The target is a type II toxin-antitoxin system HicB family antitoxin from Photobacterium kishitanii.

Target sequence, possibly a single domain: MKYLYPVAIELGDEKTAYGVCFPDLDGCFTAGDTYDEALINAPDAIDMYLEDLADNGKTPPIPTKIEAHINDPEYVVFLWSIIEIDVSPYMGGQ

Starting nanobody binder, numbered sequentially along the chain: QVQLQESGGGLVQAGGSLRLSCAASGNISSTDVFGWYRQAPGKERELVAGIAHFGNAKYADSVKGRFTISRDNAKNTVYLQMNSLKPEDTAVYYCAVRQFSRSYGRGPIYYWGQGTQVTVSS

Backbone model:
Amino acid sequence: MKYLYPVAIELGDEKTAYGVCFPDLDGCFTAGDTYDEALINAPDAIDMYLEDLADNGKTPPIPTKIEAHINDPEYVVFLWSIIEIDVSPYMGGQ
Amino acid sequence: QVQLQESGGGLVQAGGSLRLSCAASGNISSTDVFGWYRQAPGKERELVAGIAHFGNAKYADSVKGRFTISRDNAKNTVYLQMNSLKPEDTAVYYCAVRQFSRSYGRGPIYYWGQGTQVTVSS
């Protein structure tokens, strides 16, 4: 079973990292020193977050669409992307 | 390492206008995202407007069409123009910046100003 999570990416520079936010995963963040690194780090951040939810008896949040967030002041971002995650490991009480 | 100072708050009648300013200093980046938050007594702090370097701005539904956020990158200053003010807009208004630091963990760091009171009388 695979979910497609939207990912909001903030611009970075010499002083700051490319920040990664996940609208459907409250409190989940990652970053990278480049755009590519931020995208590479995003799946691992999602997996860690979903594992923590599963440890507390919670299932993966159902993904929303990017369109739901384009007017949200929380996401004044450089660009949006989508990350596919195999959520099967997190769907049971095991 | 980021310091924010708000100004421009005060008492205003319903239907009036105010302009808040947020002067930023310290380790500021042009890619930093600035936001205006507000907190009314007994309520949680809420984000009302955000702006990035590109000039793109977003607003909470409760203020859309009445508030305008803007940014002067040369002065490292962010403004909130508040028009058609309502008693419900009464709150302490905070400027904040969110940074993803290269030197620290992967989560954001928030820097906050001390706040400026806005009181809208009927």

All structures and binding effects described here come from computer predictions, not laboratory measurements.

## Trial 1: CDR2 and CDR3

Suppose K58N/R102K/R106N is introduced into the starting binder. What happens to binding? It likely improves, and this design becomes the baseline.

In CDR2, N58 keeps lysine's hydrogen bond to the backbone of target I70 and adds one to that of D72. In CDR3, K102 gives up arginine's salt bridge with target D33 but still lies along K15, T16 and A17. N106 lets go of target T30 and A31. The gain belongs to the replacements as a set.

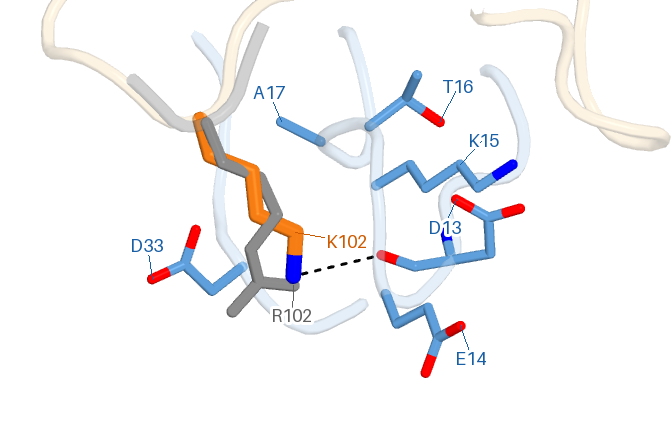
R102K beside target D13 to A17 and D33, with the old side chain gray, the new one orange and target residues blue. Only one of the repeated predictions is pictured each time, with dashes for its possible hydrogen bonds; only those that persist from model to model count as bonds in the text.

## Trial 2: Positions 30, 50 and 59

Is the binder improved by S30T/G50E/Y59F? It appears not: predicted binding is far worse, with no reliable placement on the target.

In the baseline, CDR1's S30 has no lasting contact, while CDR2's G50 and Y59 only brush the target around P73. A glutamate at 50 may crowd that spot or repel nearby acidic residues, but any of the replacements could be responsible.

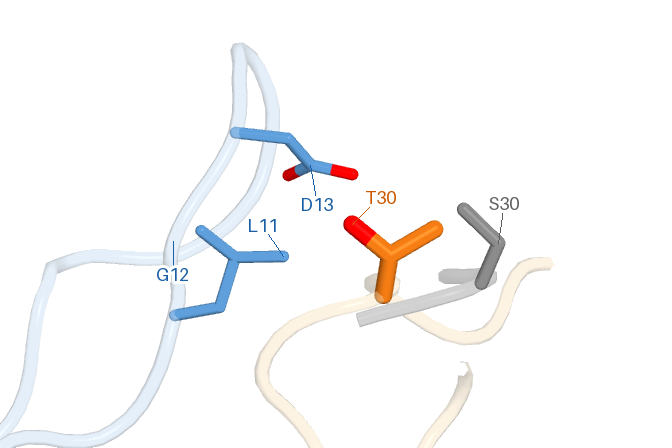
S30T near target L11, G12 and D13, with the variant overlaid on the baseline's pose.

## Trial 3: Position 100 in CDR3

Does F100W give better affinity than the baseline has? Yes, predicted affinity rises, and W100 is carried forward.

F100 rests against target E10, A17, G19, C21 and F29, and forms a backbone-to-backbone hydrogen bond with A17. Tryptophan keeps all this, reaches V20 and hydrogen-bonds to E10. Its larger ring probably fills the site better, and its ring NH offers the glutamate a donor that phenylalanine lacks.

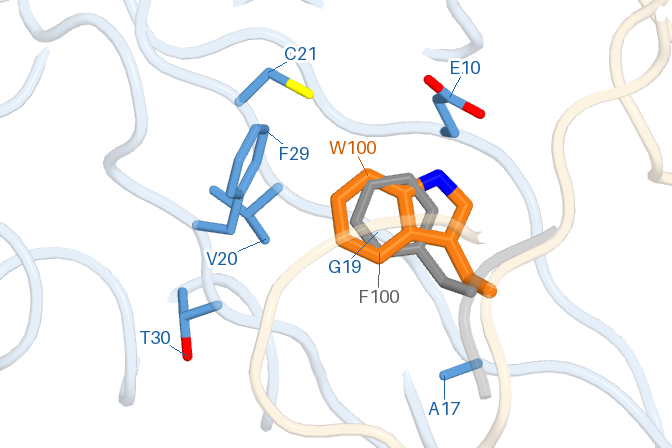
F100W among target E10, A17, G19, V20, C21, F29 and T30.

## Trial 4: Positions 33 and 50

Does the V33A/G50K variant retain less affinity than the baseline? Yes, it is predicted to retain much less.

Alanine drops the light touch that CDR1's V33 has on target E10 and V76. K50 settles against V76, but the binder's R98 and K102 lose their hydrogen bonds to the target backbone at E74 and E14. Lysine may wedge the surfaces apart, though its effect can't be separated from alanine's.

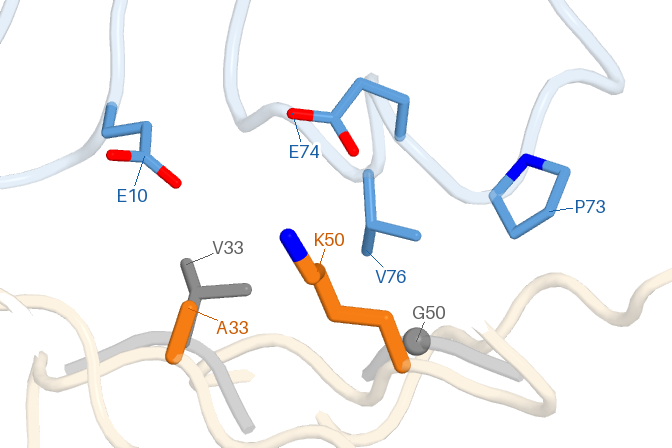
G50K and V33A near target E10, P73, E74 and V76.

## Trial 5: A change in each CDR

How does S29V/N58D/G107Q affect recognition of the target? In the prediction, it suffers badly.

V29 in CDR1 trades serine's hydrogen bond with target D13 for contact with K15, and Q107, like glycine before it, only grazes target F29. D58 loses asparagine's hydrogen bonds to the backbone of I70, D72 and Y75. Aspartate has no side-chain NH to donate, which makes it a plausible, unconfirmed culprit. The binder's F54 and N56 also lose hold of target L11 and V77.

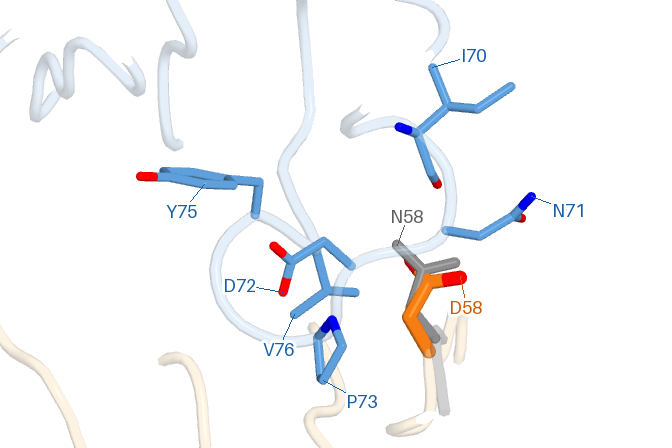
N58D beside target I70 to P73, Y75 and V76.

## Trial 6: Position 110 in CDR3

What happens if Y110D goes into the binder? Binding probably weakens.

Y110 hydrogen-bonds to target E74, whereas D110 makes no lasting contact. Aspartate is likely too short to reach, and its negative charge makes it a poor partner for glutamate anyway.

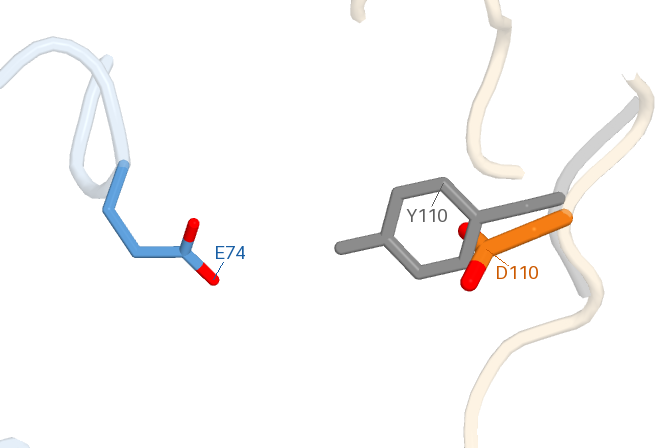
Y110D near target E74.

## Trial 7: Position 52 in CDR2

Does A52Y improve the binder? Apparently not: modelled binding is much worse.

A52 sits against target V76. Tyrosine moves on to V77 and hydrogen-bonds to its backbone, but the binder's N56 loses its own bond there. F54 also leaves target L11, and K102 loses its bond to the E14 backbone. The ring seems too bulky to fit without disturbing other contacts.

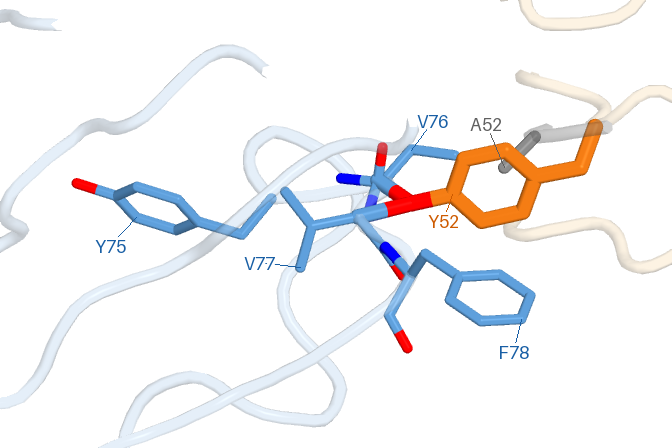
A52Y beside target Y75, V76, V77 and F78.

## Trial 8: Serine at 58

Does N58S offer better affinity than the baseline? No, predicted affinity is poorer.

Serine hydrogen-bonds to the backbone of target N71 and touches P73, but gives up asparagine's bonds to I70, D72 and Y75. It is probably too short to span this loop. In CDR3, Y104 gains contact with target A17 while W100 loses C21.

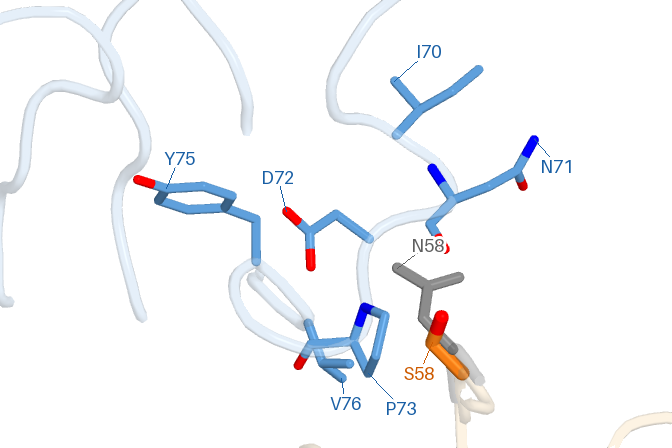
N58S beside target I70 to P73, Y75 and V76.

## Trial 9: Positions 54 and 98

Does F54L/R98N leave the binder with less affinity? Yes, far less is expected, and no trustworthy bound arrangement emerges.

In the baseline, CDR2's F54 leans on target L11 and F78. CDR3's R98 forms salt bridges with E10 and E74 and hydrogen-bonds to the E74 backbone. Short, neutral asparagine cannot form those bridges, and leucine offers less surface than phenylalanine. Either loss could matter.

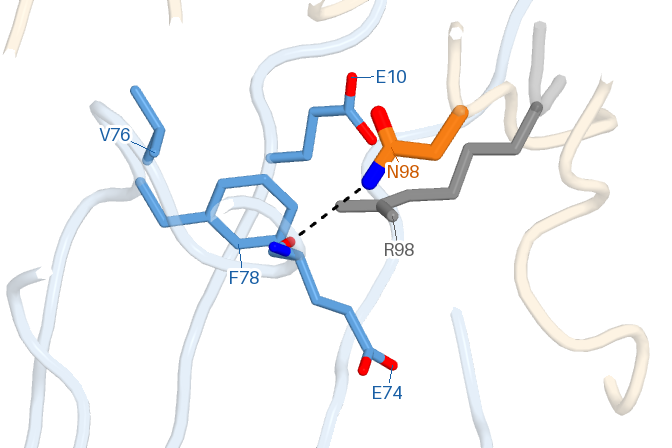
R98N with target E10, E74, V76 and F78.

## Trial 10: Isoleucine at 58

What does N58I do to recognition? Predicted recognition deteriorates sharply, and the binder finds no convincing position.

Isoleucine is about asparagine's size, but branched and nonpolar. It cannot make N58's side-chain hydrogen bonds, so it may cover the backbone of the target's I70 to Y75 stretch while leaving those polar groups without partners.

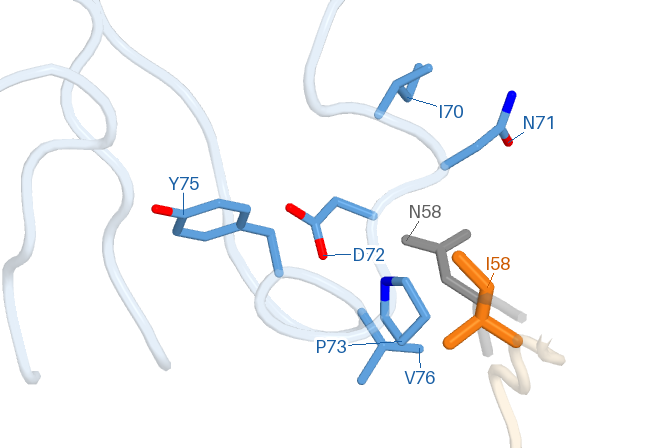
N58I with target I70 to P73, Y75 and V76.

## Trial 11: Position 102 in CDR3

Suppose the binder takes K102Y. How does binding respond? It probably weakens a great deal.

K102 runs along target K15, T16, A17 and D33 and hydrogen-bonds to the backbone of D13 and E14. Tyrosine keeps only the contacts with A17 and D33, and the binder's W100 loses target C21. A flexible, positively charged chain seems to suit this acidic loop better than a rigid ring.

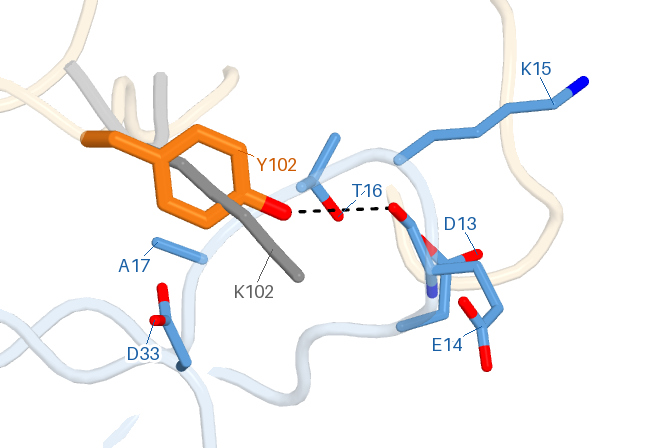
K102Y beside target D13 to A17 and D33.

## Trial 12: Positions 33, 58 and 102

Is V33K/N58R/K102N an improvement? It seems not, as computed binding worsens.

K33 gains hydrogen bonds to the backbone of target P73 and E74. R58 keeps the bond to I70 but loses those to D72 and Y75, and N102 merely skims target A17 and D33. The losses at 58 and 102 may outweigh the new bonds, though their shares are unknown.

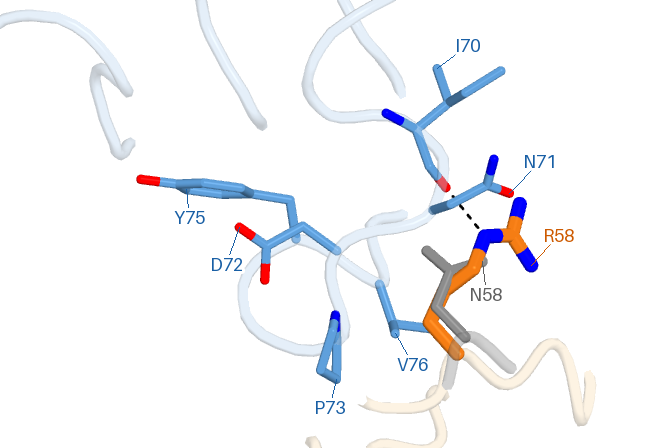
N58R beside target I70 to P73, Y75 and V76.

## Trial 13: Positions 29 and 101

Does S29Y/S101L bring better affinity than the baseline has? Yes, modelled affinity is better, and both replacements join the baseline.

Y29 exchanges serine's hydrogen bond to target D13 for contact with K15 and T16. In CDR3, L101 loses serine's faint touch on target A17, and in CDR2, N56 loses its bond to the V77 backbone. Tyrosine's broad ring could explain the gain, but leucine might contribute indirectly.

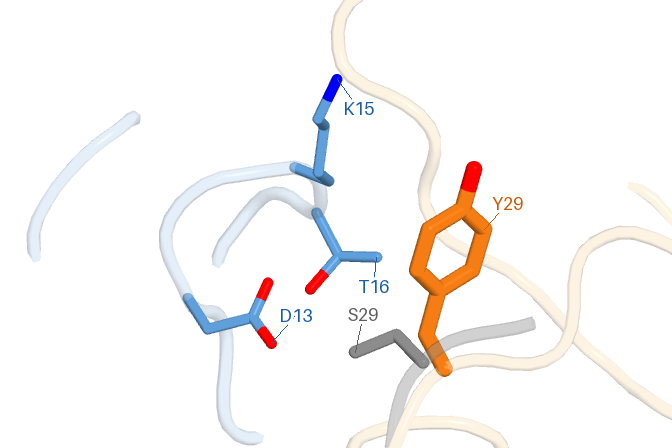
S29Y near target D13, K15 and T16.

## Trial 14: Positions 101 and 102

Does L101S/K102R, which restores the starting residues there, retain less affinity than the baseline? Yes, the prediction is that it retains less.

S101 brushes target A17 again. R102 keeps the backbone bonds to D13 and E14 and forms a salt bridge with target D33, but lifts away from K15, T16 and A17. The binder's Y104 gains hydrogen bonds to that same aspartate, and A52 gains contact with V76. With so much gained, the contacts don't clearly explain the decline.

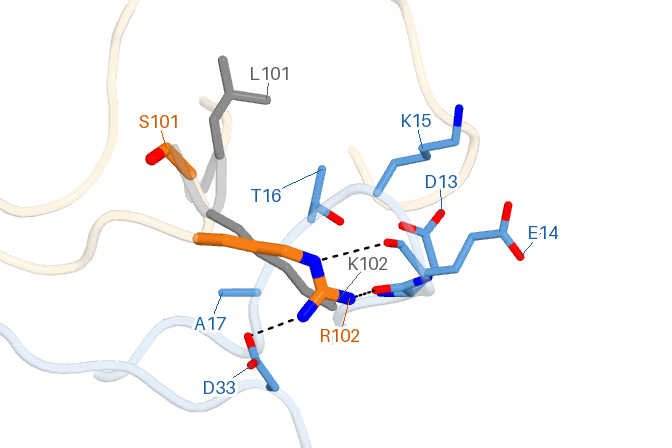
K102R and L101S near target D13 to A17 and D33.

## Trial 15: Glycine at 58

How well does the binder recognise the target with N58G? Less well, according to the prediction.

Without a side chain, position 58 loses its hydrogen bonds to the backbone of target I70 and D72 and only grazes N71, P73 and V76. The binder's R98 also loses its bond to the E74 backbone, suggesting that asparagine helps seat this whole loop.

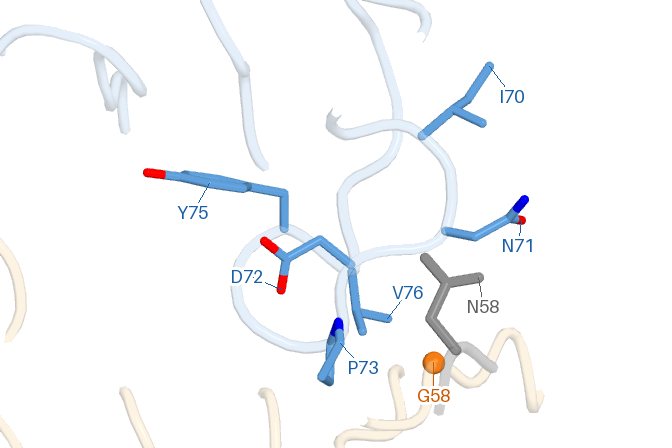
N58G beside target I70 to P73, Y75 and V76.

## Trial 16: Position 33 in CDR1

If V33Y is introduced, what becomes of binding? Probably little change at all, so the baseline keeps valine.

Where V33 just brushes target E10 and V76, tyrosine rests against V76 and hydrogen-bonds to the P73 backbone. The binder's A52 and H53 also pick up contacts with target V76 and L11. There is apparently room for a ring, but why the additions bring no benefit is unclear.

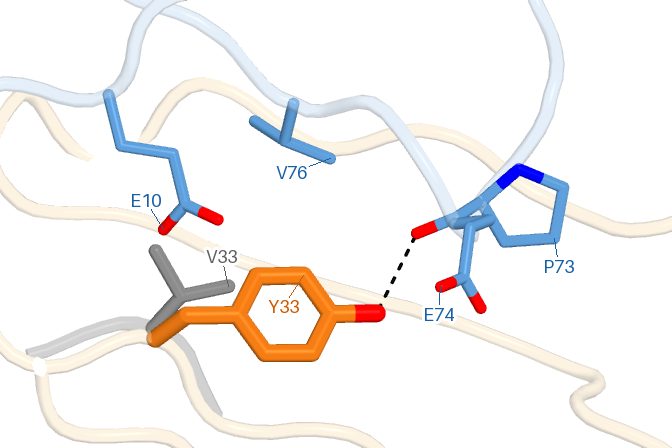
V33Y near target E10, P73, E74 and V76.

## Trial 17: Position 31 in CDR1

Is the binder better with T31Q? It appears not; predicted binding worsens.

Both residues lie against target L11, G12 and D13, but glutamine loses threonine's hydrogen bond to T16. A new bond from the binder's S30 to target D13 evidently doesn't compensate. Threonine's short side chain probably holds its hydroxyl at just the right distance.

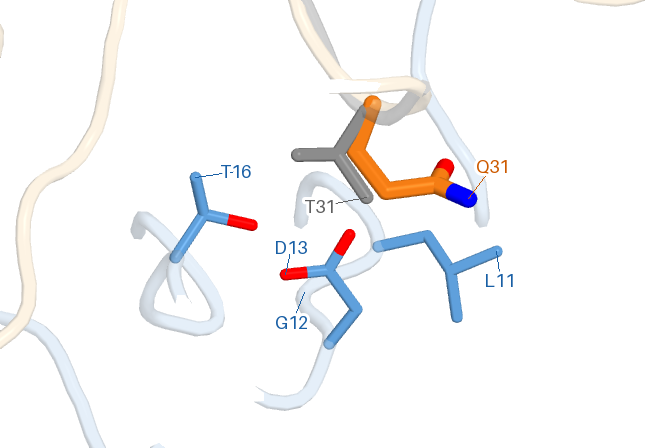
T31Q beside target L11, G12, D13 and T16.

## The best design

The best design comes from trial 13 and carries S29Y/K58N/F100W/S101L/R102K/R106N. It is predicted to bind far better than the starting binder, with moderate confidence in the modelled interface.

Its sequence is: QVQLQESGGGLVQAGGSLRLSCAASGNIYSTDVFGWYRQAPGKERELVAGIAHFGNANYADSVKGRFTISRDNAKNTVYLQMNSLKPEDTAVYYCAVRQWLKSYGNGPIYYWGQGTQVTVSS

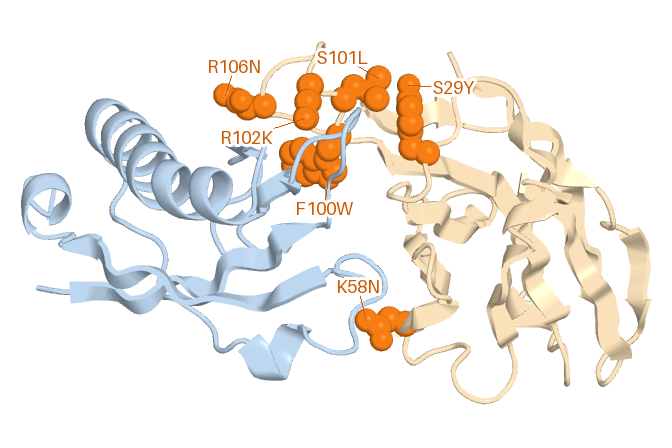
The whole final complex, with the target pale blue, the binder pale orange and side chains that differ from the start as orange spheres.

## What this target wants

The predictions favor a large aromatic with a hydrogen-bond donor at binder position 100, where tryptophan covers the target's strands and bonds to E10. At 58 they favor asparagine, whose amide suits the backbone around target I70 and D72. Serine, glycine and especially isoleucine fall short there.

Along the target's L11 to A17 loop, they favor a long, flexible, positive residue at 102, with lysine in the best design, and threonine's small hydroxyl-bearing side chain at 31. Y29 also lies here, though its benefit is seen only together with L101. The target's acidic E10 and E74 are met by the binder's R98, supported by Y110 at E74. Framework L47 against target P73 and E74, and P108 against target F29, complete the interface without being tested.

The predictions argue against a bulky ring at 52 or 102, aspartate at 110 and glutamine at 31. Charged residues at 50 and removal of R98 are suspect too, though each is tried only alongside other replacements. Above all, they favor additions that preserve the surrounding contacts, as W100 does, over those that win a new bond while dislodging existing ones.